Interviewer: The target is a CopY family transcriptional repressor from Bacteroidota: MEPRSLTRAEAEIMKILWQLGKAFIKDILAQMDDPKPAYTTVATFVRILEKKGIVAHNTYGNTHEFYPLISEQEYRKYEVQQLVENYFDNSVSNLVSFFMKDDNLKKSDLDDLAAFIEKNRSKS

The starting nanobody, numbered sequentially along its chain, is: EVQLQASGGGFVQPGGSLRLSCAASGSTFDANFMGWFRQAPGKEREFVSAINTRRGDISYYADSVKGRFTISRDNSKNTVYLQMNSLRAEDTATYYCAPITAALYLGKDGYWGQGTQVTVSS

Structure prediction before any mutation:
């Protein structure tokens, strides 16, 4: 029984932490869109992330500076894996087929996908 | 895919010490940090400590264990230790080690392994 999914608010905080590299709560709050949440609300979410092991801190005087323990690249990989698992039967080819059926795809998107596939094929 | 084996648990009196170890079988892994986590009966698994995988020169601790626990890494880069001093009843839990990766977020069944039991009781 281990709920590990991030809420929208938690994901916003993680995005800010990845952009800053490290931050005090006030720094995170300064980067958030208006209307800004209360300081204590941000602190609560950061503590939740810390309990999950996604964020850690060091202490400077009476304050904490927070650090992400998972890279943005690793988080994006997780999101794609969840998408494939939940909607495409754990099949990357089903995901690709879905995009290939989309008449609104730009040529540049198709070229990017082809290049990505070729790059990853050589790694396998 | 890499599974880590935690060991060194046992029964200890309050105020006592234990040293846990975590050895990776076979392969290196891409995580920036190795972590210790614990789960007491009826509670959610919680973060205990982390150490970076490159040189072991950056470490983090949950507030509840700071000053009492020390995470370290040996020169072989495949074994991480958790020195637990001044143990309290509240530290009773199954302790797990894991690379801190997207797999924590995914909640994969095989990710956590068996763990090692620490019981602090008079």
């Amino acid at each position: 029984m281990e709920p590990r999914s991030l809420t929208r608010a938690e994901a916003e905080i993680m995005k800010i932490l990845w952009q800053l590299g490290k931050a005090f709560i006030k720094d995170i709050l300064a980067q958030m869109d208006d209307p800004k949440p209360a300081y204590t609300t941000v602190a609560t979410f950061v503590r939740i992330l810390e309990k999950k092991g996604i964020v850690a801190h060091n202490t400077y005087g009476n304050t904490h500076e927070f650090y992400p323990l998972i890279s943005e690249q690793e988080y994006r990989k997780y999101e794609v894996q969840q998408l494939v698992e939940n909607y495409f039967d754990n099949s990357v080819s089903n995901l690709v087929s879905f995009f290939m059926k989309d008449d609104n795809l730009k040529k540049s998107d198709l070229d990017d996908l082809a290049a990505f596939i070729e790059k990853n094929r050589s790694k396998s | 895919e890499v599974q880590l084996q935690a060991s060194g648990g046992g029964f200890v009196q309050p105020g006592g010490s234990l040293r846990l170890s975590c050895a990776a079988s076979g392969s290196t892994f891409d995580a920036n940090f190795m972590g210790w986590f614990r789960q007491a009966p009826g509670k959610e698994r919680e973060f205990v400590s982390a150490i970076n995988t490159r040189r072991g020169d950056i470490s983090y601790y949950a507030d509840s264990v700071k000053g009492r626990f020390t995470i370290s890494r040996d020169n072989s880069k495949n074994t991480v230790y958790l020195q637990m001093n001044s143990l309290r009843a509240e530290d009773t839990a199954t302790y797990y080690c894991a690379p801190i990766t997207a797999a924590l977020y995914l909640g994969k069944d095989g990710y956590w392994g068996q763990g090692t039991q620490v019981t602090v009781s008079s």

Designer: Every structure and outcome here is computed, not measured.

Interviewer: The first mutant has glutamate in place of Phe33 in CDR1 and leucine in place of Thr101 in CDR3. What happens?

Designer: Phe33 rests on the target's Leu69, while Thr101 grazes its Ile70 and Glu74. Predicted affinity decreases sharply, and no reliable pose emerges. A charge probably suits that leucine poorly, though either replacement could be responsible.

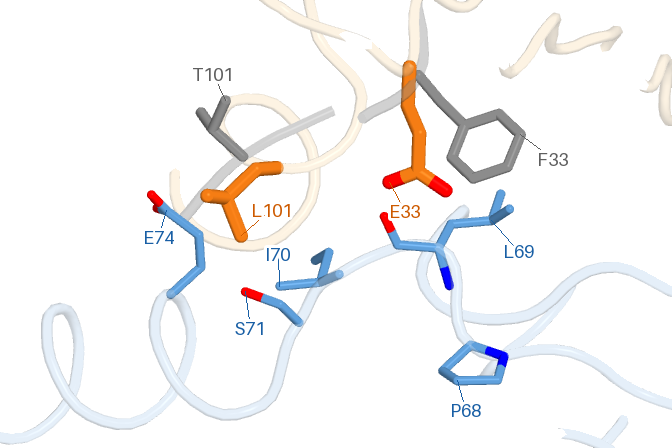
Glu33 and Leu101 near the target's Leu69, Ile70 and Glu74, with old side chains gray, new ones orange and target residues blue. In every panel, a dashed line is a polar contact in that particular model; the text goes by what most predictions agree on, which may be fewer bonds.

Interviewer: What about aspartate in place of Leu104 and valine in place of Leu106, both in CDR3?

Designer: Leu104 has no stable contact, and Leu106 lies against the target's Tyr78. The mutant comes out far behind in the prediction, with its placement uncertain. Shortening one leucine and charging the other may leave too little hydrophobic surface.

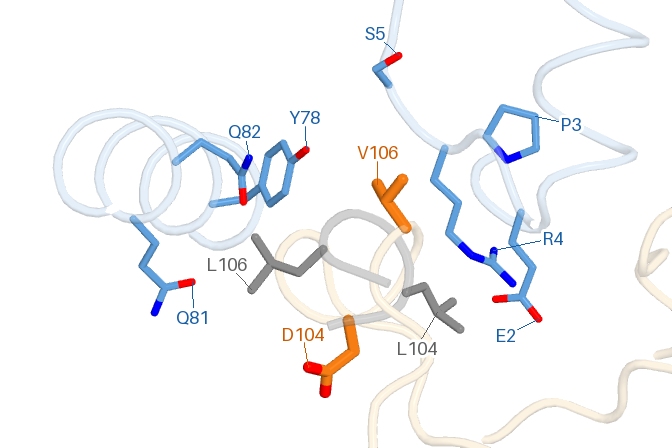
Asp104 and Val106 with the target's Arg4, Ser5 and Tyr78.

Interviewer: And tryptophan in place of Ile100 with arginine in place of Tyr105?

Designer: In CDR3, Ile100 touches the target's Leu69 and Ile70, and Tyr105 its Arg4 and Tyr78. The pair is predicted to be very harmful, leaving no dependable pose. Tryptophan may be too bulky, or arginine may sacrifice useful ring packing.

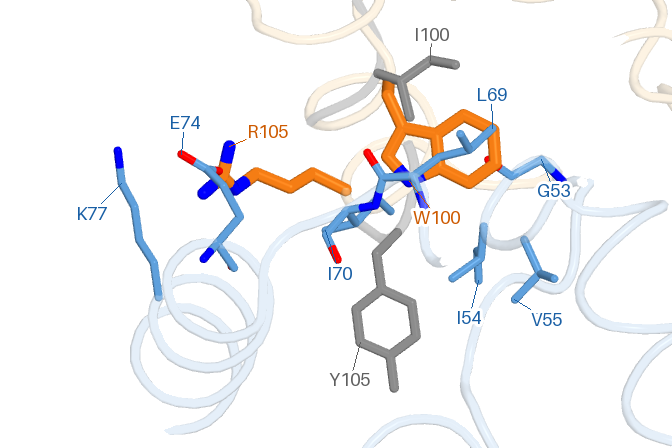
Trp100 and Arg105 with the target's Leu69, Ile70 and Glu74.

Interviewer: Suppose CDR3 has tyrosine in place of Ile100, isoleucine in place of Ala102 and alanine in place of Gly107.

Designer: Ile100 meets the target's Leu69 and Ile70. Ala102 sits against its Glu74 and Tyr78, with a backbone hydrogen bond to Glu74, and Gly107 brushes its Arg4. Predicted affinity decreases, and the docking is uncertain. All three residues grow, so crowding is plausible.

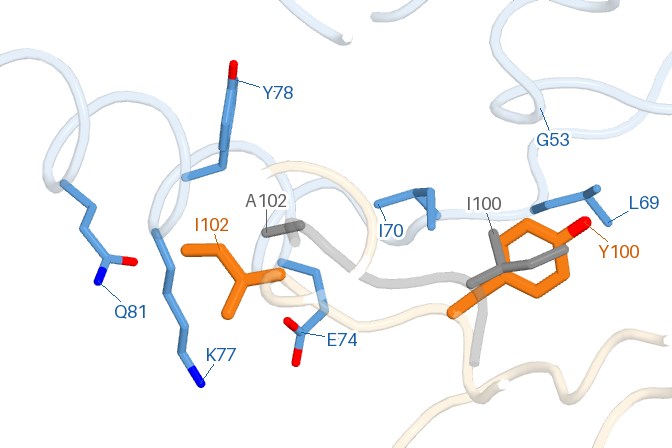
Tyr100 and Ile102 with the target's Leu69, Ile70, Glu74 and Tyr78.

Interviewer: How about glycine in place of both Ala102 and Tyr105?

Designer: Both lean on the target's Tyr78. This mutant comes out behind in the prediction, without a settled pose. Glycines remove packing surface and may loosen the loop.

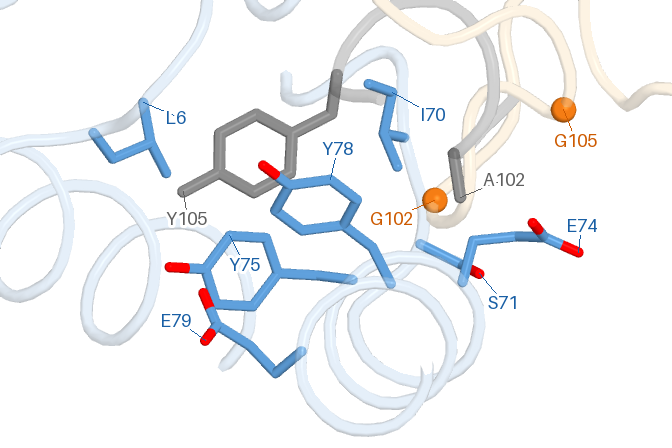
Gly102 and Gly105 with the target's Glu74, Tyr75 and Tyr78.

Interviewer: And isoleucine in place of Ala50 in CDR2, with valine in place of Ala102?

Designer: Ala50 skims the target's Leu69, and Ala102 contacts its Glu74 and Tyr78. The combination is predicted to be harmful, and no trustworthy pose appears. Alanine may be the size that fits position 102, but it never changes alone.

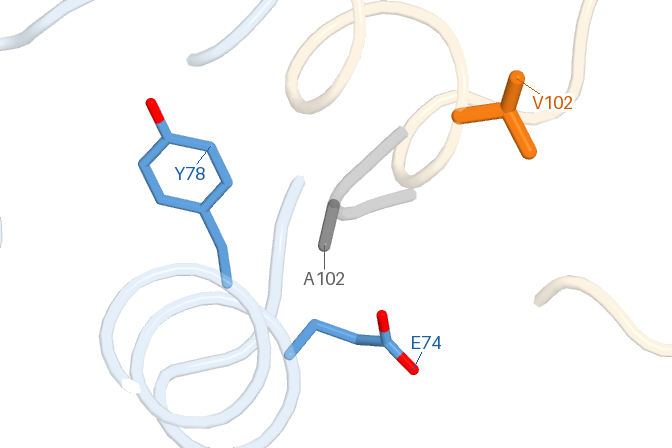
Val102 beside the target's Glu74 and Tyr78.

Interviewer: What about serine in place of Phe29 in CDR1 and alanine in place of Ile100?

Designer: Phe29 has no lasting contact, while Ile100 presses on the target's Leu69 and Ile70. Predicted affinity increases, making this the running best.

Ser29 stays clear, Ala100 touches only lightly, and the nanobody shifts. Its Ala103 now meets the target's Gly53, and its Leu104 reaches the target's Ile70 and Tyr75. Some framework contacts go, including a backbone hydrogen bond from Phe47 to the target's Lys51. Less bulk at 100 may let CDR3 settle in, although Ser29 could contribute.

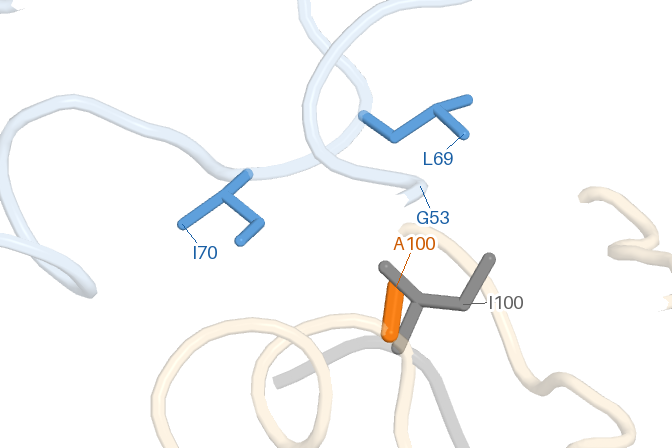
Ala100 beside the target's Gly53, Leu69 and Ile70.

Interviewer: On that design, what about leucine in place of Phe33 and glycine in place of Leu104?

Designer: Phe33 covers the target's Leu69, and Leu104 nestles among its Ile70, Tyr75 and Tyr78. Predicted affinity decreases steeply, with no credible pose. Two hydrophobic contacts are probably weakened at once.

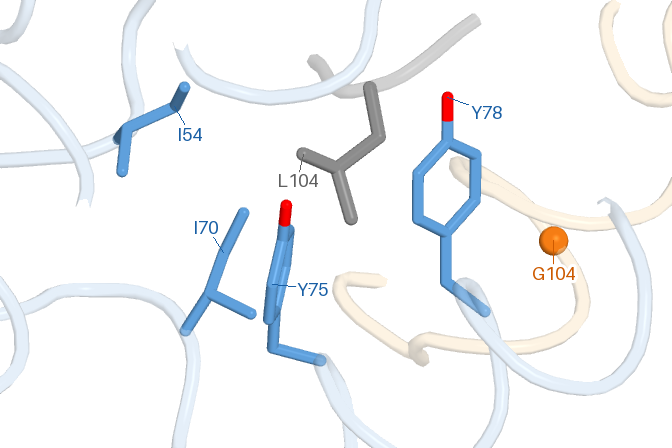
Gly104 with the target's Ile54, Ile70, Tyr75 and Tyr78.

Interviewer: And alanine in place of Thr101 with lysine in place of Gly107?

Designer: Thr101 lies against the target's Glu74, and Gly107 has no regular partner. The mutant comes out ahead in the prediction and becomes the running best.

Ala101 touches the target's Ile70 as well as Glu74, and Lys107 grazes its Glu2. Framework Tyr60 gains a hydrogen bond to the target's Glu50, while a few packing contacts disappear. The smaller alanine may allow a closer approach, and lysine may suit the nearby negative charge.

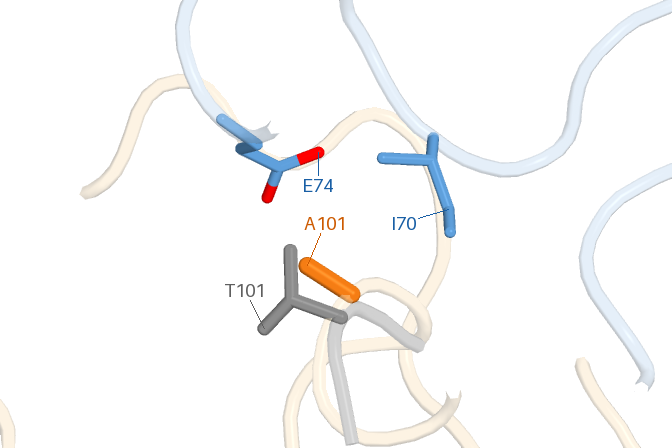
Ala101 beside the target's Ile70 and Glu74.

Interviewer: What follows from alanine in place of Pro99 and threonine in place of Ala103, both in CDR3?

Designer: Pro99 makes no consistent contact, and Ala103 lightly touches several target residues, including Gly53 and Ile70. In the prediction, this falls far behind the running best.

Ala99 has no partner either, and Thr103 only brushes the target's Arg4, Lys52 and Gly53. The pose moves, breaking hydrogen bonds from Tyr60 to the target's Glu50 and from Lys108 to its Gln82. Losing proline's rigidity or adding a branched side chain may reshape the loop.

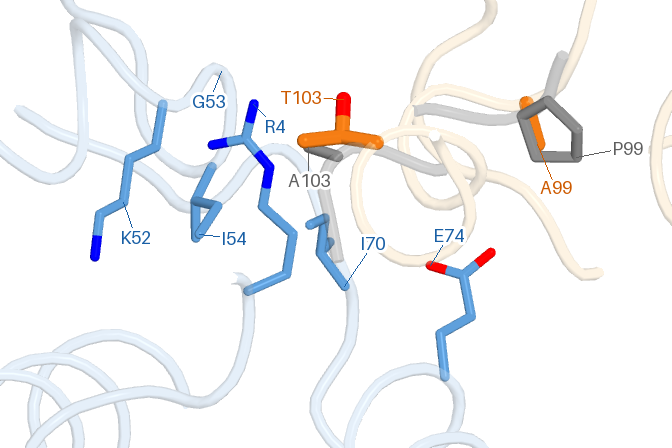
Ala99 and Thr103 with the target's Arg4, Lys52, Gly53 and Ile70.

Interviewer: Consider threonine in place of Ala31 in CDR1, plus isoleucine in place of Arg54 and aspartate in place of Ser59 in CDR2.

Designer: Ala31 just reaches the target's Glu74, and the other two have no stable contacts. The set is predicted to be helpful, and it carries forward as the running best.

Thr31 hydrogen-bonds to the backbone of the target's Leu69 and fits against Leu69, Ile70 and Ser71. The binder's neighbouring Asp30 gains hydrogen bonds to the target's Ser71 and Glu74. Threonine's hydroxyl and methyl seem suited to this partly polar loop. Ile54 and Asp59 remain out of contact, but indirect effects are possible.

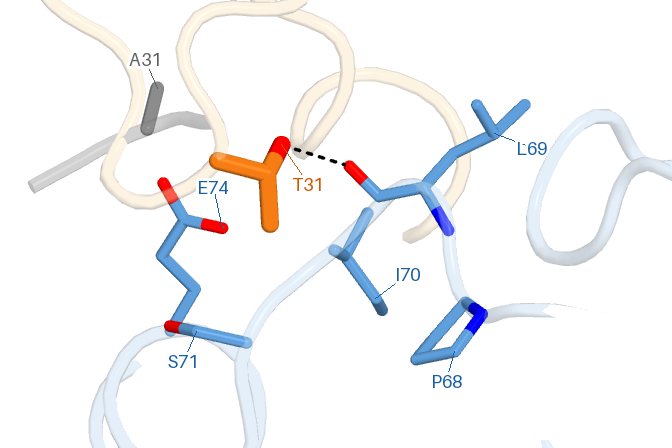
Thr31 beside the target's Leu69, Ile70, Ser71 and Glu74.

Interviewer: What about arginine in place of Ser29, tyrosine in place of Leu106 and threonine in place of Lys108?

Designer: Ser29 and Leu106 skim the target's Glu74 and Lys52, respectively. Lys108, in CDR3, hydrogen-bonds to its Gln82 and forms a salt bridge with its Glu85. Predicted affinity decreases greatly.

Arg29 finds no partner, Tyr106 meets the target's Ser5, and Thr108 merely grazes its Glu2. Asp30's hydrogen bonds vanish too. Short, neutral threonine cannot keep the salt bridge, which may explain part of the drop.

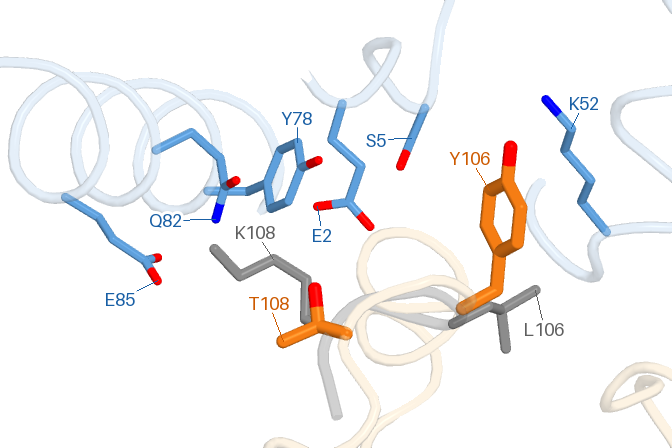
Tyr106 and Thr108 with the target's Glu2, Ser5, Gln82 and Glu85.

Interviewer: And leucine in place of Phe33, threonine in place of Ala103 and glutamine in place of Leu104?

Designer: Phe33 now spans the target's Tyr67 and Leu69, Ala103 sits on its Gly53, and Leu104 contacts its Ser5, Ile70, Tyr75 and Tyr78. The trio is predicted to be very harmful, and the pose is unresolved. Polar glutamine likely suits that mostly hydrophobic patch poorly, though the other replacements could matter.

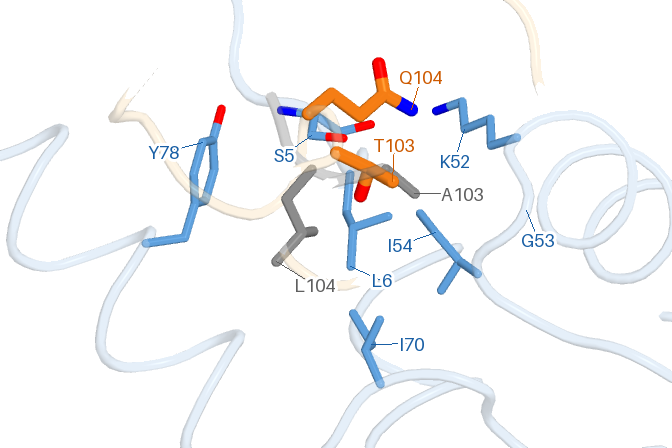
Thr103 and Gln104 with the target's Ser5, Gly53, Ile70 and Tyr78.

Interviewer: Suppose it is leucine in place of Phe33 with phenylalanine in place of Leu104.

Designer: The original residues hold those same contacts, around the target's Leu69 and Ile70. This comes out far behind in the prediction, with no convincing placement. A ring may fit badly at 104, but Leu33 is shared with two other losing mutants and could explain all three.

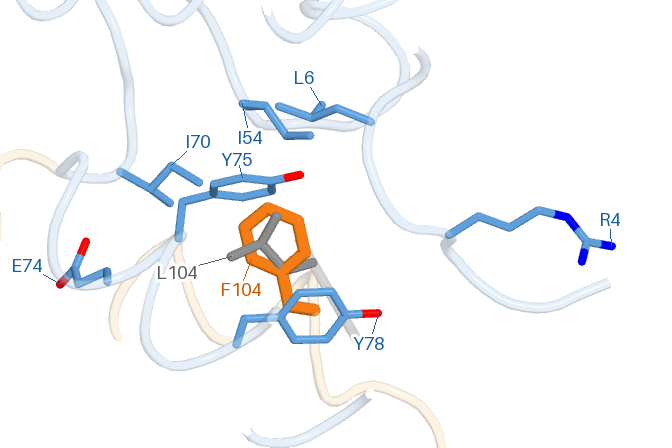
Phe104 with the target's Ile54, Ile70, Tyr75 and Tyr78.

Interviewer: What about phenylalanine in place of Tyr105, isoleucine in place of Leu106 and serine in place of Lys108?

Designer: Tyr105 rests on the target's Tyr78 and hydrogen-bonds to its Gln81. Leu106 brushes its Lys52, and Lys108 pairs with its Gln82 and Glu85. Predicted affinity decreases by a wide margin.

Phe105 keeps the packing but lacks the bonding hydroxyl, Ile106 loses contact, and Ser108 only skims the target's Glu2. Asp30 also leaves the target's Ser71. The missing polar links are a likely cause.

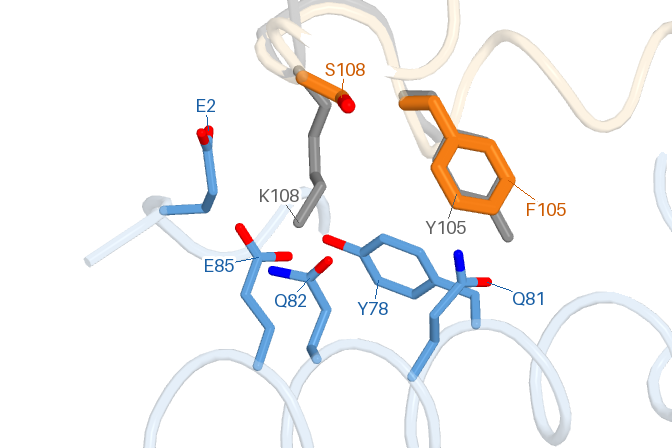
Phe105 and Ser108 with the target's Tyr78, Gln81, Gln82 and Glu85.

Interviewer: Which design is best overall?

Designer: The one carrying Ser29, Thr31, Ile54, Asp59, Ala100, Ala101 and Lys107. It comes out far ahead of the start in the prediction, with a confidently modelled interface: EVQLQASGGGFVQPGGSLRLSCAASGSTSDTNFMGWFRQAPGKEREFVSAINTIRGDIDYYADSVKGRFTISRDNSKNTVYLQMNSLRAEDTATYYCAPAAAALYLKKDGYWGQGTQVTVSS

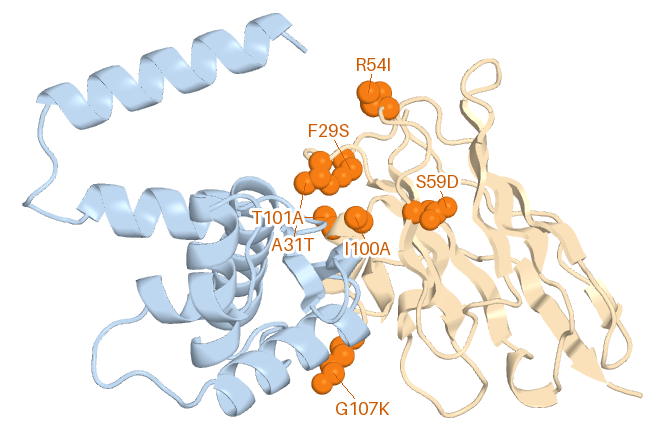
The final complex, with the target pale blue, the binder pale orange and side chains that differ from the start as orange spheres.

Interviewer: What does this target want from a binder?

Designer: The predictions favor hydrophobic packing bordered by polar links. Phe33 supplies a ring against the target's Tyr67 and Leu69, and Leu104 an aliphatic side chain among its Ile70, Tyr75 and Tyr78. Small alanines at binder positions 100, 101 and 103 appear to allow a close fit.

Around these, Asp30 and Thr31 hydrogen-bond to the target's loop at Leu69 to Ser71, and Tyr60 to its Glu50 and His57. Tyr105 offers a ring to the target's Tyr78 and a hydroxyl to its Gln81, while Lys108 brings a long, positive side chain to its Glu85.

The predictions disfavor enlarging positions 100 to 103, replacing Phe33 or Leu104, and removing the hydroxyl at 105 or the charge at 108. Since every mutant combines replacements, each single preference remains an inference.